Designing a minibinder against biphenyl 2,3-dioxygenase

The binder covered a largely helical surface of biphenyl 2,3-dioxygenase from Sphingomonas sp. Root710, where charged side chains lay beside a patch of alanine, valine and histidine. All structures and binding outcomes here were computed, and none was measured.

Target sequence: MAHMVIKTHRFQEVVEWYKTVLQTDVVFQNERVVFLTFDDEHHRIAIAHTPDIQSYSPGQCGIDHVAYSYGSLGELIHTYERLKAANIVPHWCINHGPTTSFYYKDPDGIRVELQVDNLAAVDPRAFFGTDVFARNSVGVDFDPDVLAAKFHAGVDEAELMKQGSAPAA

Starting binder: SDKIYLIKVGNAKLRYFTSPYFKILEIKVDKDKNLYIYTQYTDGRKLLVIFEYKDDKLKLAEVR

Predicted complex (target, then binder):
Amino acid sequence: MAHMVIKTHRFQEVVEWYKTVLQTDVVFQNERVVFLTFDDEHHRIAIAHTPDIQSYSPGQCGIDHVAYSYGSLGELIHTYERLKAANIVPHWCINHGPTTSFYYKDPDGIRVELQVDNLAAVDPRAFFGTDVFARNSVGVDFDPDVLAAKFHAGVDEAELMKQGSAPAA
Amino acid sequence: SDKIYLIKVGNAKLRYFTSPYFKILEIKVDKDKNLYIYTQYTDGRKLLVIFEYKDDKLKLAEVR
């Protein structure tokens, strides 16, 4: 996948939100568009100033969310803690089985998932064939502060990546 | 940035990893050598991390 384009009537606020959340470089900007990247691609996200549109509505068709992968659980927990210090908090934290996932909403209400692949197997797709998935295809919610506390306590990442490892304190 | 605290209780050693986004308020050890680490995040949330001392090791018992 090369990039996506986000339309918004809250241009400055949305631009700053994505720069903060994804720690992007600004590749290009003017009053109508900003190009952002977080890797070697010339842009991963374009934000288009579209003053005559409305914010996201859950009752309409569209992309439910976009997910971004992190290289380790530690990197994802660090990101969670950094964003919390900036008053950006997830609305949903869930272990889907294959991923440990933090869901955020941008200023327009578009959902963003920050995730890491769990260390459960060589091919996480095998989880979709299990009885665990058959009984619960969504996953198990977790408390992100409890997860972070256990990580800082030196609990093995493989144990933290199991469903149910960080119930609410 | 990130720091590693080496905490010794009896014959056990614990490596506790910190970050700039929370602080350790207090560290207590009880009569049975269980370890209590009181923490607070930048948003004010407090968590108590409890380790049980057994067989000369500290094992995470609870976060509350």

Below, residues numbered up to 64 belong to the binder and higher numbers to the target. Each candidate was made from, and compared with, the parent, meaning the best design so far.

1. If tested, serine 19 to glutamate with phenylalanine 22 to leucine would be expected to fall far behind the parent. Loop residue Ser19 had hydrogen bonded to Glu81, and Phe22 had rested on His152. The candidate had no reliable placement. A carboxylate facing Glu81 may have been repelled, although the mutations were not separated.

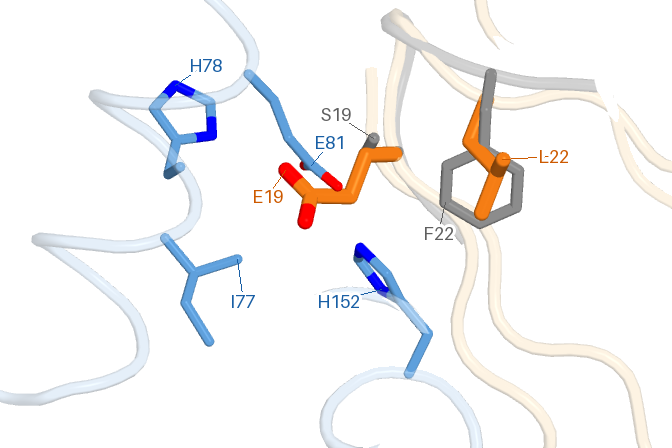
Serine 19 to glutamate and phenylalanine 22 to leucine near Glu81 and His152, overlaid on the parent's pose, with old side chains gray, new ones orange and target residues blue. In every panel, a dashed line is a polar contact in that particular model; the discussion ignores those that don't recur across predictions.

2. Phenylalanine 17 to tyrosine with tyrosine 41 to leucine yielded a binder predicted to grip less firmly. Phe17, on the second strand, had touched His152 and Gly154 while its backbone hydrogen bonded to His152. Tyr41, on the fourth, had lain against Glu81 and Lys84 and hydrogen bonded to Glu81, which a leucine side chain cannot do. The new pose was uncertain, leaving the cause open.

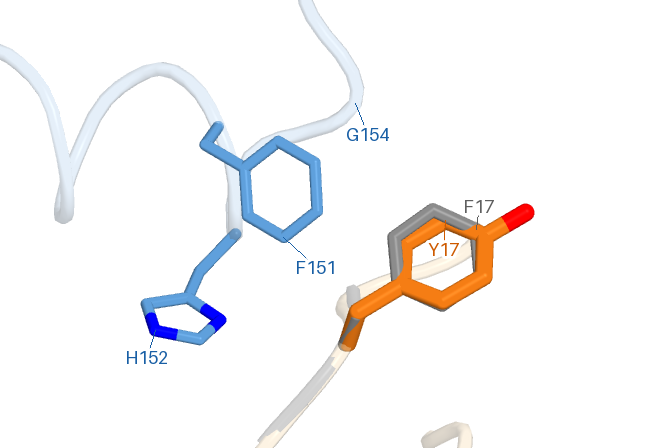
Phenylalanine 17 to tyrosine beside Phe151, His152 and Gly154.

3. Introduced together, tyrosine 21 to lysine and arginine 64 to tyrosine severely compromised predicted affinity. The Tyr21 ring had reached from a loop to cover His78, Glu81, Arg82 and Ala85, whereas Arg64 only grazed Ala169. No dependable pose emerged, but exchanging that broad ring for a positive charge near Arg82 seemed the likelier cause.

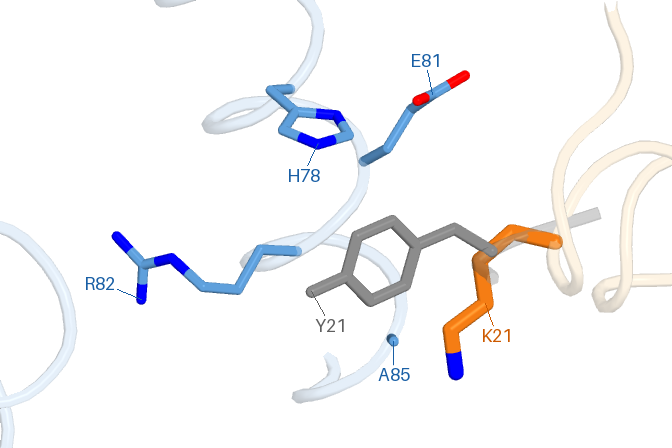
Tyrosine 21 to lysine beside His78, Glu81, Arg82 and Ala85.

4. With leucine 14 to valine and leucine 60 to valine, predicted binding improved. Position 14 still just brushed Ala153, and position 60, on the last strand, still lay against Lys150 and Val155. These unchanged contacts did not explain the gain, though valine's preference for strands may have helped. This candidate became the parent.

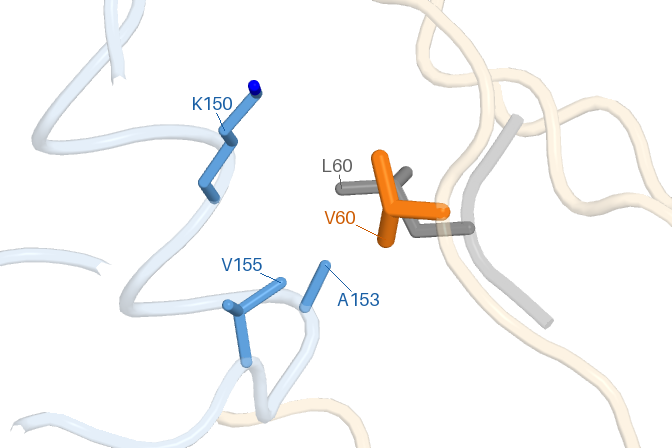
Leucine 60 to valine beside Lys150, Ala153 and Val155.

5. Lysine 23 to glutamate with aspartate 43 to glycine was computed to be unfavorable. Position 23 made no lasting target contact in either form. Loop residue 43 traded its salt bridge with Lys84 for a backbone hydrogen bond, and the binder shifted. Tyr21 gained contact with His152, and Phe22 with Ala149 and Ala153, but Tyr16 left His152 and Ala153, and Phe17 lost its backbone pairing with His152. Those losses may have outweighed the gains.

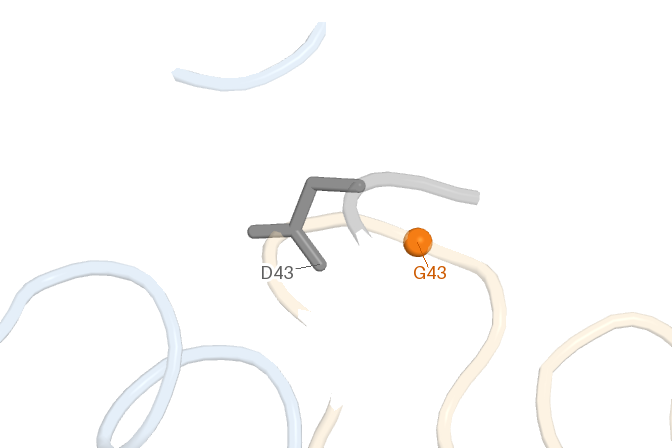
Aspartate 43 to glycine, with the parent overlaid on the new pose and no target residue near enough to draw.

6. After arginine 45 to lysine and valine 49 to phenylalanine, the modelled interface was much worse than the parent's. On the fifth strand, Arg45 had formed salt bridges with Asp143 and Asp145, and Val49 had lightly touched Ala149 and Ala153. The candidate could not be placed with confidence. Lysine kept the charge, so crowding by the new ring was a plausible cause.

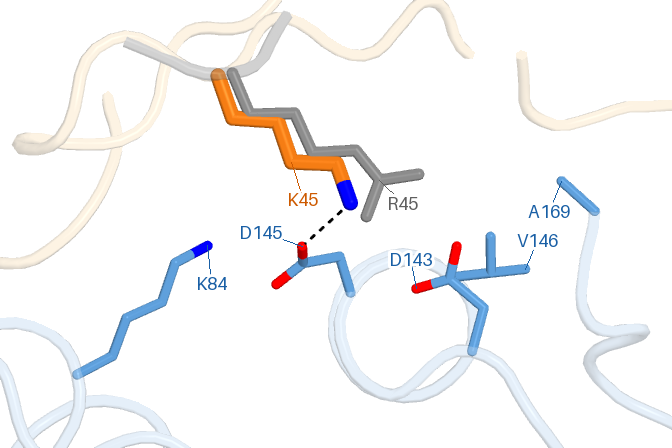
Arginine 45 to lysine near Lys84, Asp143 and Asp145.

7. Tyrosine 16 to tryptophan with leucine 47 to tyrosine was expected to come out far behind the parent. Tyr16 had lain against His152 and Ala153, and Leu47 against Asp145. Both side chains grew, and either might have exceeded the available room, but no trustworthy pose was found to show this.

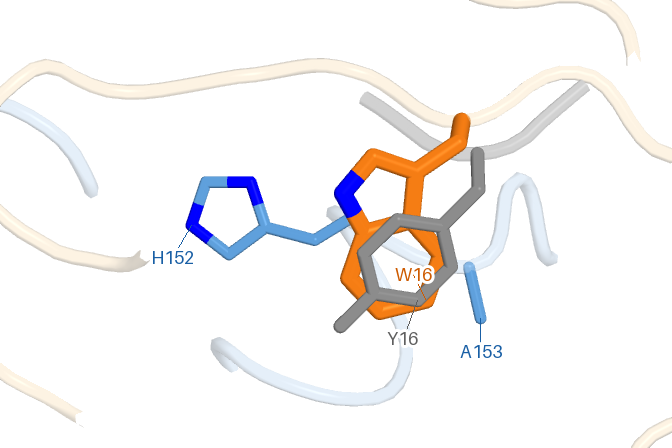
Tyrosine 16 to tryptophan beside His152 and Ala153.

8. Arginine 15 to tyrosine with tyrosine 41 to lysine gave a much looser predicted grip. Position 15 continued to skim His152, Ala153 and Gly154. In this parent, Tyr41 had rested on Asp145 and hydrogen bonded to its backbone. Lys41 still touched Asp145 but exchanged that bond for a salt bridge with Glu81. The new ion pair apparently could not replace the ring and its hydroxyl.

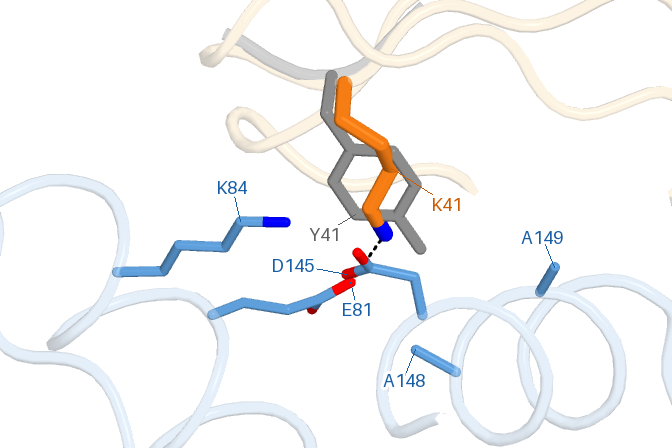
Tyrosine 41 to lysine among Glu81, Lys84 and Asp145.

9. Introducing valine 14 to leucine and arginine 45 to lysine roughly conserved predicted affinity. Leu14 brushed Ala153 as valine had, while Lys45 kept the salt bridge with Asp145 but not with Asp143. Elsewhere, Asp43 lost its bridge to Lys84, and Val63 exchanged Lys150 for Ala149. This tolerance of lysine pointed to Phe49 as the trouble in candidate 6. The parent was retained.

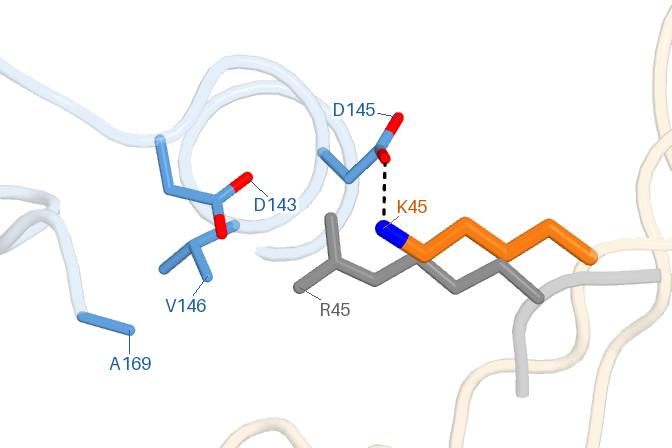
Arginine 45 to lysine beside Asp143, Asp145 and Val146.

10. With phenylalanine 22 to tyrosine and leucine 47 to phenylalanine, predicted binding weakened sharply. Position 22 still met His152 and position 47 still met Asp145, so the contacts offered no explanation. Together with candidate 7, however, the result suggested that a ring suited position 47 poorly.

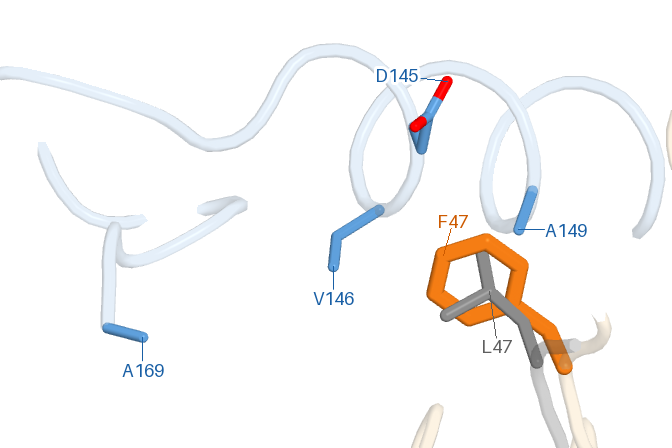
Leucine 47 to phenylalanine near Asp145, Val146 and Ala149.

11. Lysine 13 to glutamate with phenylalanine 17 to methionine was favorable in the prediction. Neither residue at position 13 engaged the target consistently. Met17 preserved the backbone hydrogen bonds to His152 and lay against Phe151 and His152, where phenylalanine had met His152 and Gly154. The flexible, nonpolar chain may have fitted better, although Glu13 could also have contributed. Both mutations passed into the new parent.

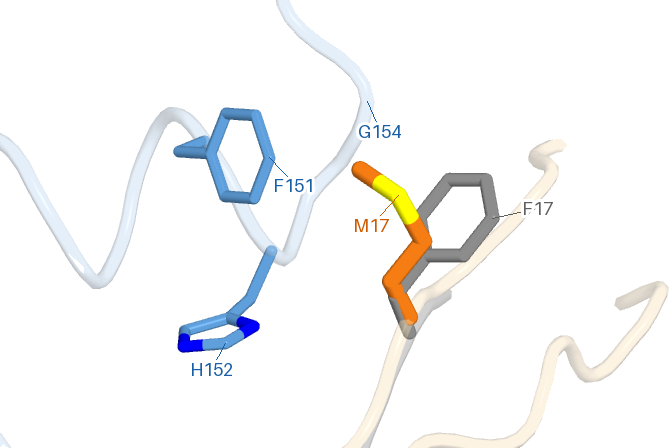
Phenylalanine 17 to methionine beside Phe151, His152 and Gly154.

12. The interface computed for methionine 17 to asparagine with valine 49 to tryptophan was far poorer than the parent's. No convincing pose remained. Asparagine put a short polar group where methionine had covered Phe151 and His152, and tryptophan, like phenylalanine earlier, added bulk where valine had skimmed Ala149 and Ala153. Either could have been responsible.

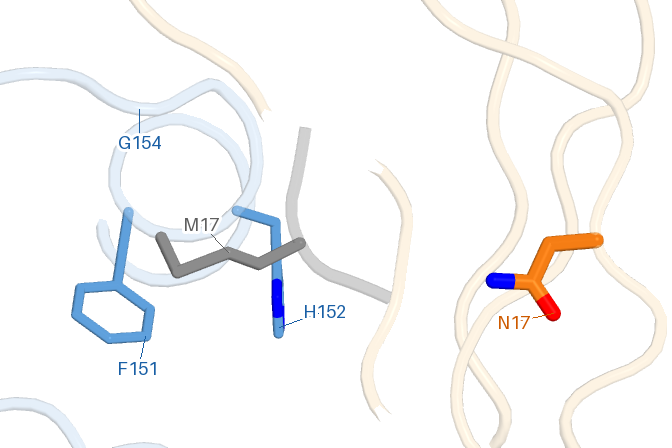
Methionine 17 to asparagine near Phe151, His152 and Gly154, overlaid on the parent's pose.

13. If tested, serine 19 to threonine with leucine 47 to tyrosine would be expected to trail the parent badly. Ser19 had only grazed Glu81 and His152 in this parent, while Leu47 rested on Asp145. The candidate's placement was unreliable. Its result strengthened the case against rings at position 47, without clearing threonine.

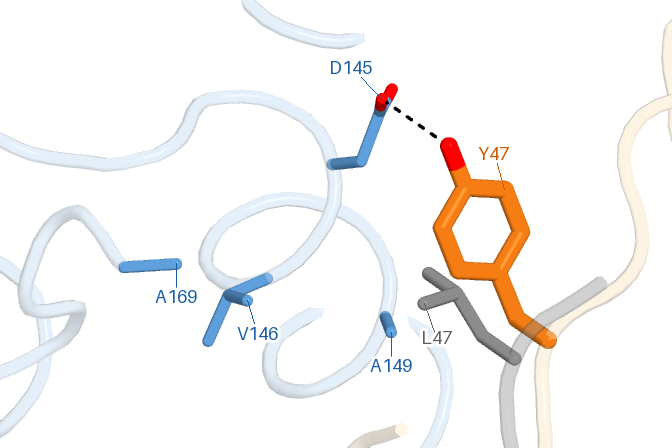
Leucine 47 to tyrosine near Asp145, Val146 and Ala149.

14. Tyrosine 16 to glycine with phenylalanine 22 to tyrosine yielded a binder predicted to hold less firmly. Tyr22 stayed on His152, but Gly16 made only slight contact where the ring had covered His152 and Ala153. Met17 also lost its packing against His152, and Tyr41 left Lys84 for Ala148. New hydrogen bonds, from Tyr5 to the His152 backbone and from Tyr41 to the Asp145 backbone, apparently did not compensate.

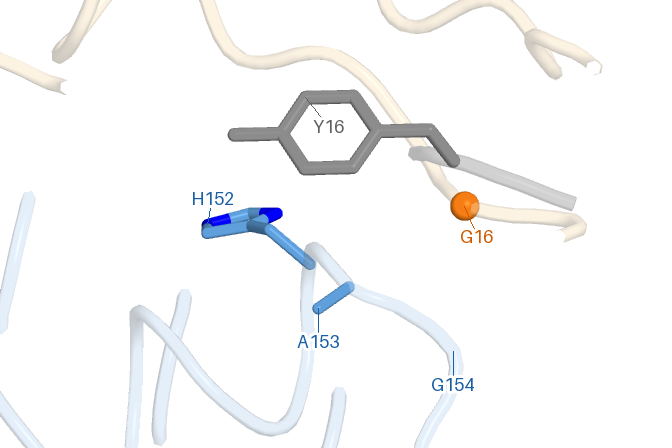
Tyrosine 16 to glycine beside His152, Ala153 and Gly154.

15. Arginine 15 to tyrosine with phenylalanine 51 to tyrosine left predicted affinity about the same. Position 15 remained peripheral. Tyr51 kept the contact with Ala153 and added a hydrogen bond to its backbone, while Tyr41 gained one to Glu81. Such bonds may merely have replaced bonds to water. The parent was kept, and the tolerance of Tyr15 implicated Lys41 in candidate 8.

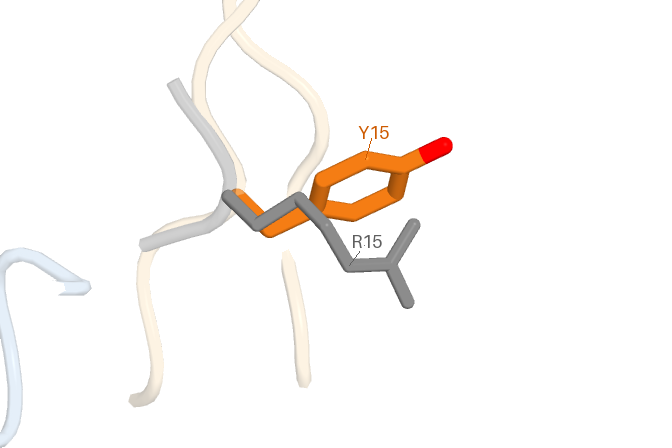
Arginine 15 to tyrosine, with no target residue near enough to draw.

16. With phenylalanine 22 to leucine and aspartate 43 to glycine, predicted binding improved. Leu22 maintained the contact with His152, while Gly43 gave up aspartate's contact with Lys84. Tyr41 gained a hydrogen bond to Glu81 and packing against Asp145, and Val63 reached Ala149. A smaller side chain and a more flexible loop may have let the binder settle. Both mutations were kept. Each had appeared in a losing pair, which suggested that their earlier partners, Glu19 and Glu23, or the different parents had mattered.

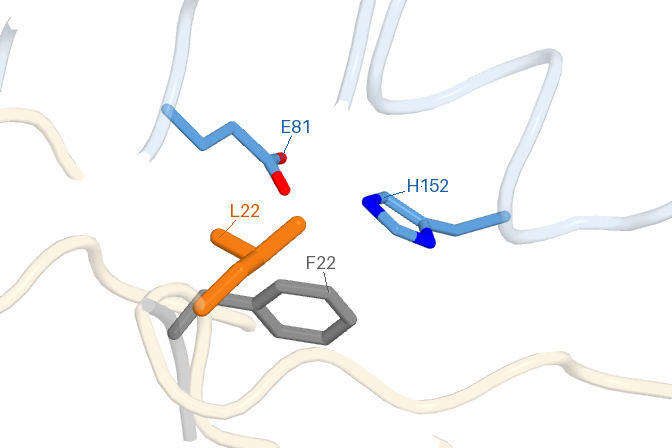
Phenylalanine 22 to leucine beside Glu81 and His152.

Candidate 16 was the best design overall, with a confidently modelled interface and predicted binding far better than at the start. It carried Glu13, Val14, Met17, Leu22, Gly43 and Val60.

Final binder: SDKIYLIKVGNAEVRYMTSPYLKILEIKVDKDKNLYIYTQYTGGRKLLVIFEYKDDKLKVAEVR

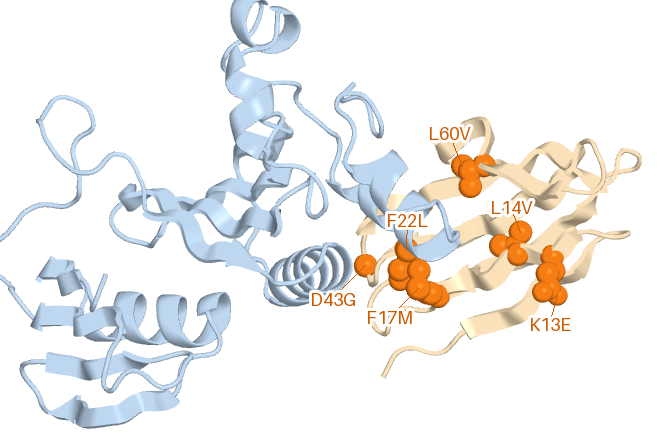
The final complex, with the target pale blue, the binder pale orange and side chains that differ from the start as orange spheres.

On this target, the predictions favored a strand hydrogen bonded to His152 through the backbone of position 17, with methionine there against Phe151 and Tyr16 covering His152 and Ala153. Leucine suited position 22, and phenylalanine or tyrosine suited 51. Along the helix bearing Glu81, they favored a small hydrogen-bonding serine at 19 and tyrosines at 21 and 41. Asp145 was well served by a positive charge at 45 and leucine at 47, while valines at 60 and 63 covered the area around Lys150. The salt bridge to Lys84 was dispensable. Because every mutation came in a pair, the warnings remain inferences: the predictions disfavored rings at 47 and 49, an acid at 19, asparagine at 17, and replacing the tyrosines at 16, 21 or 41.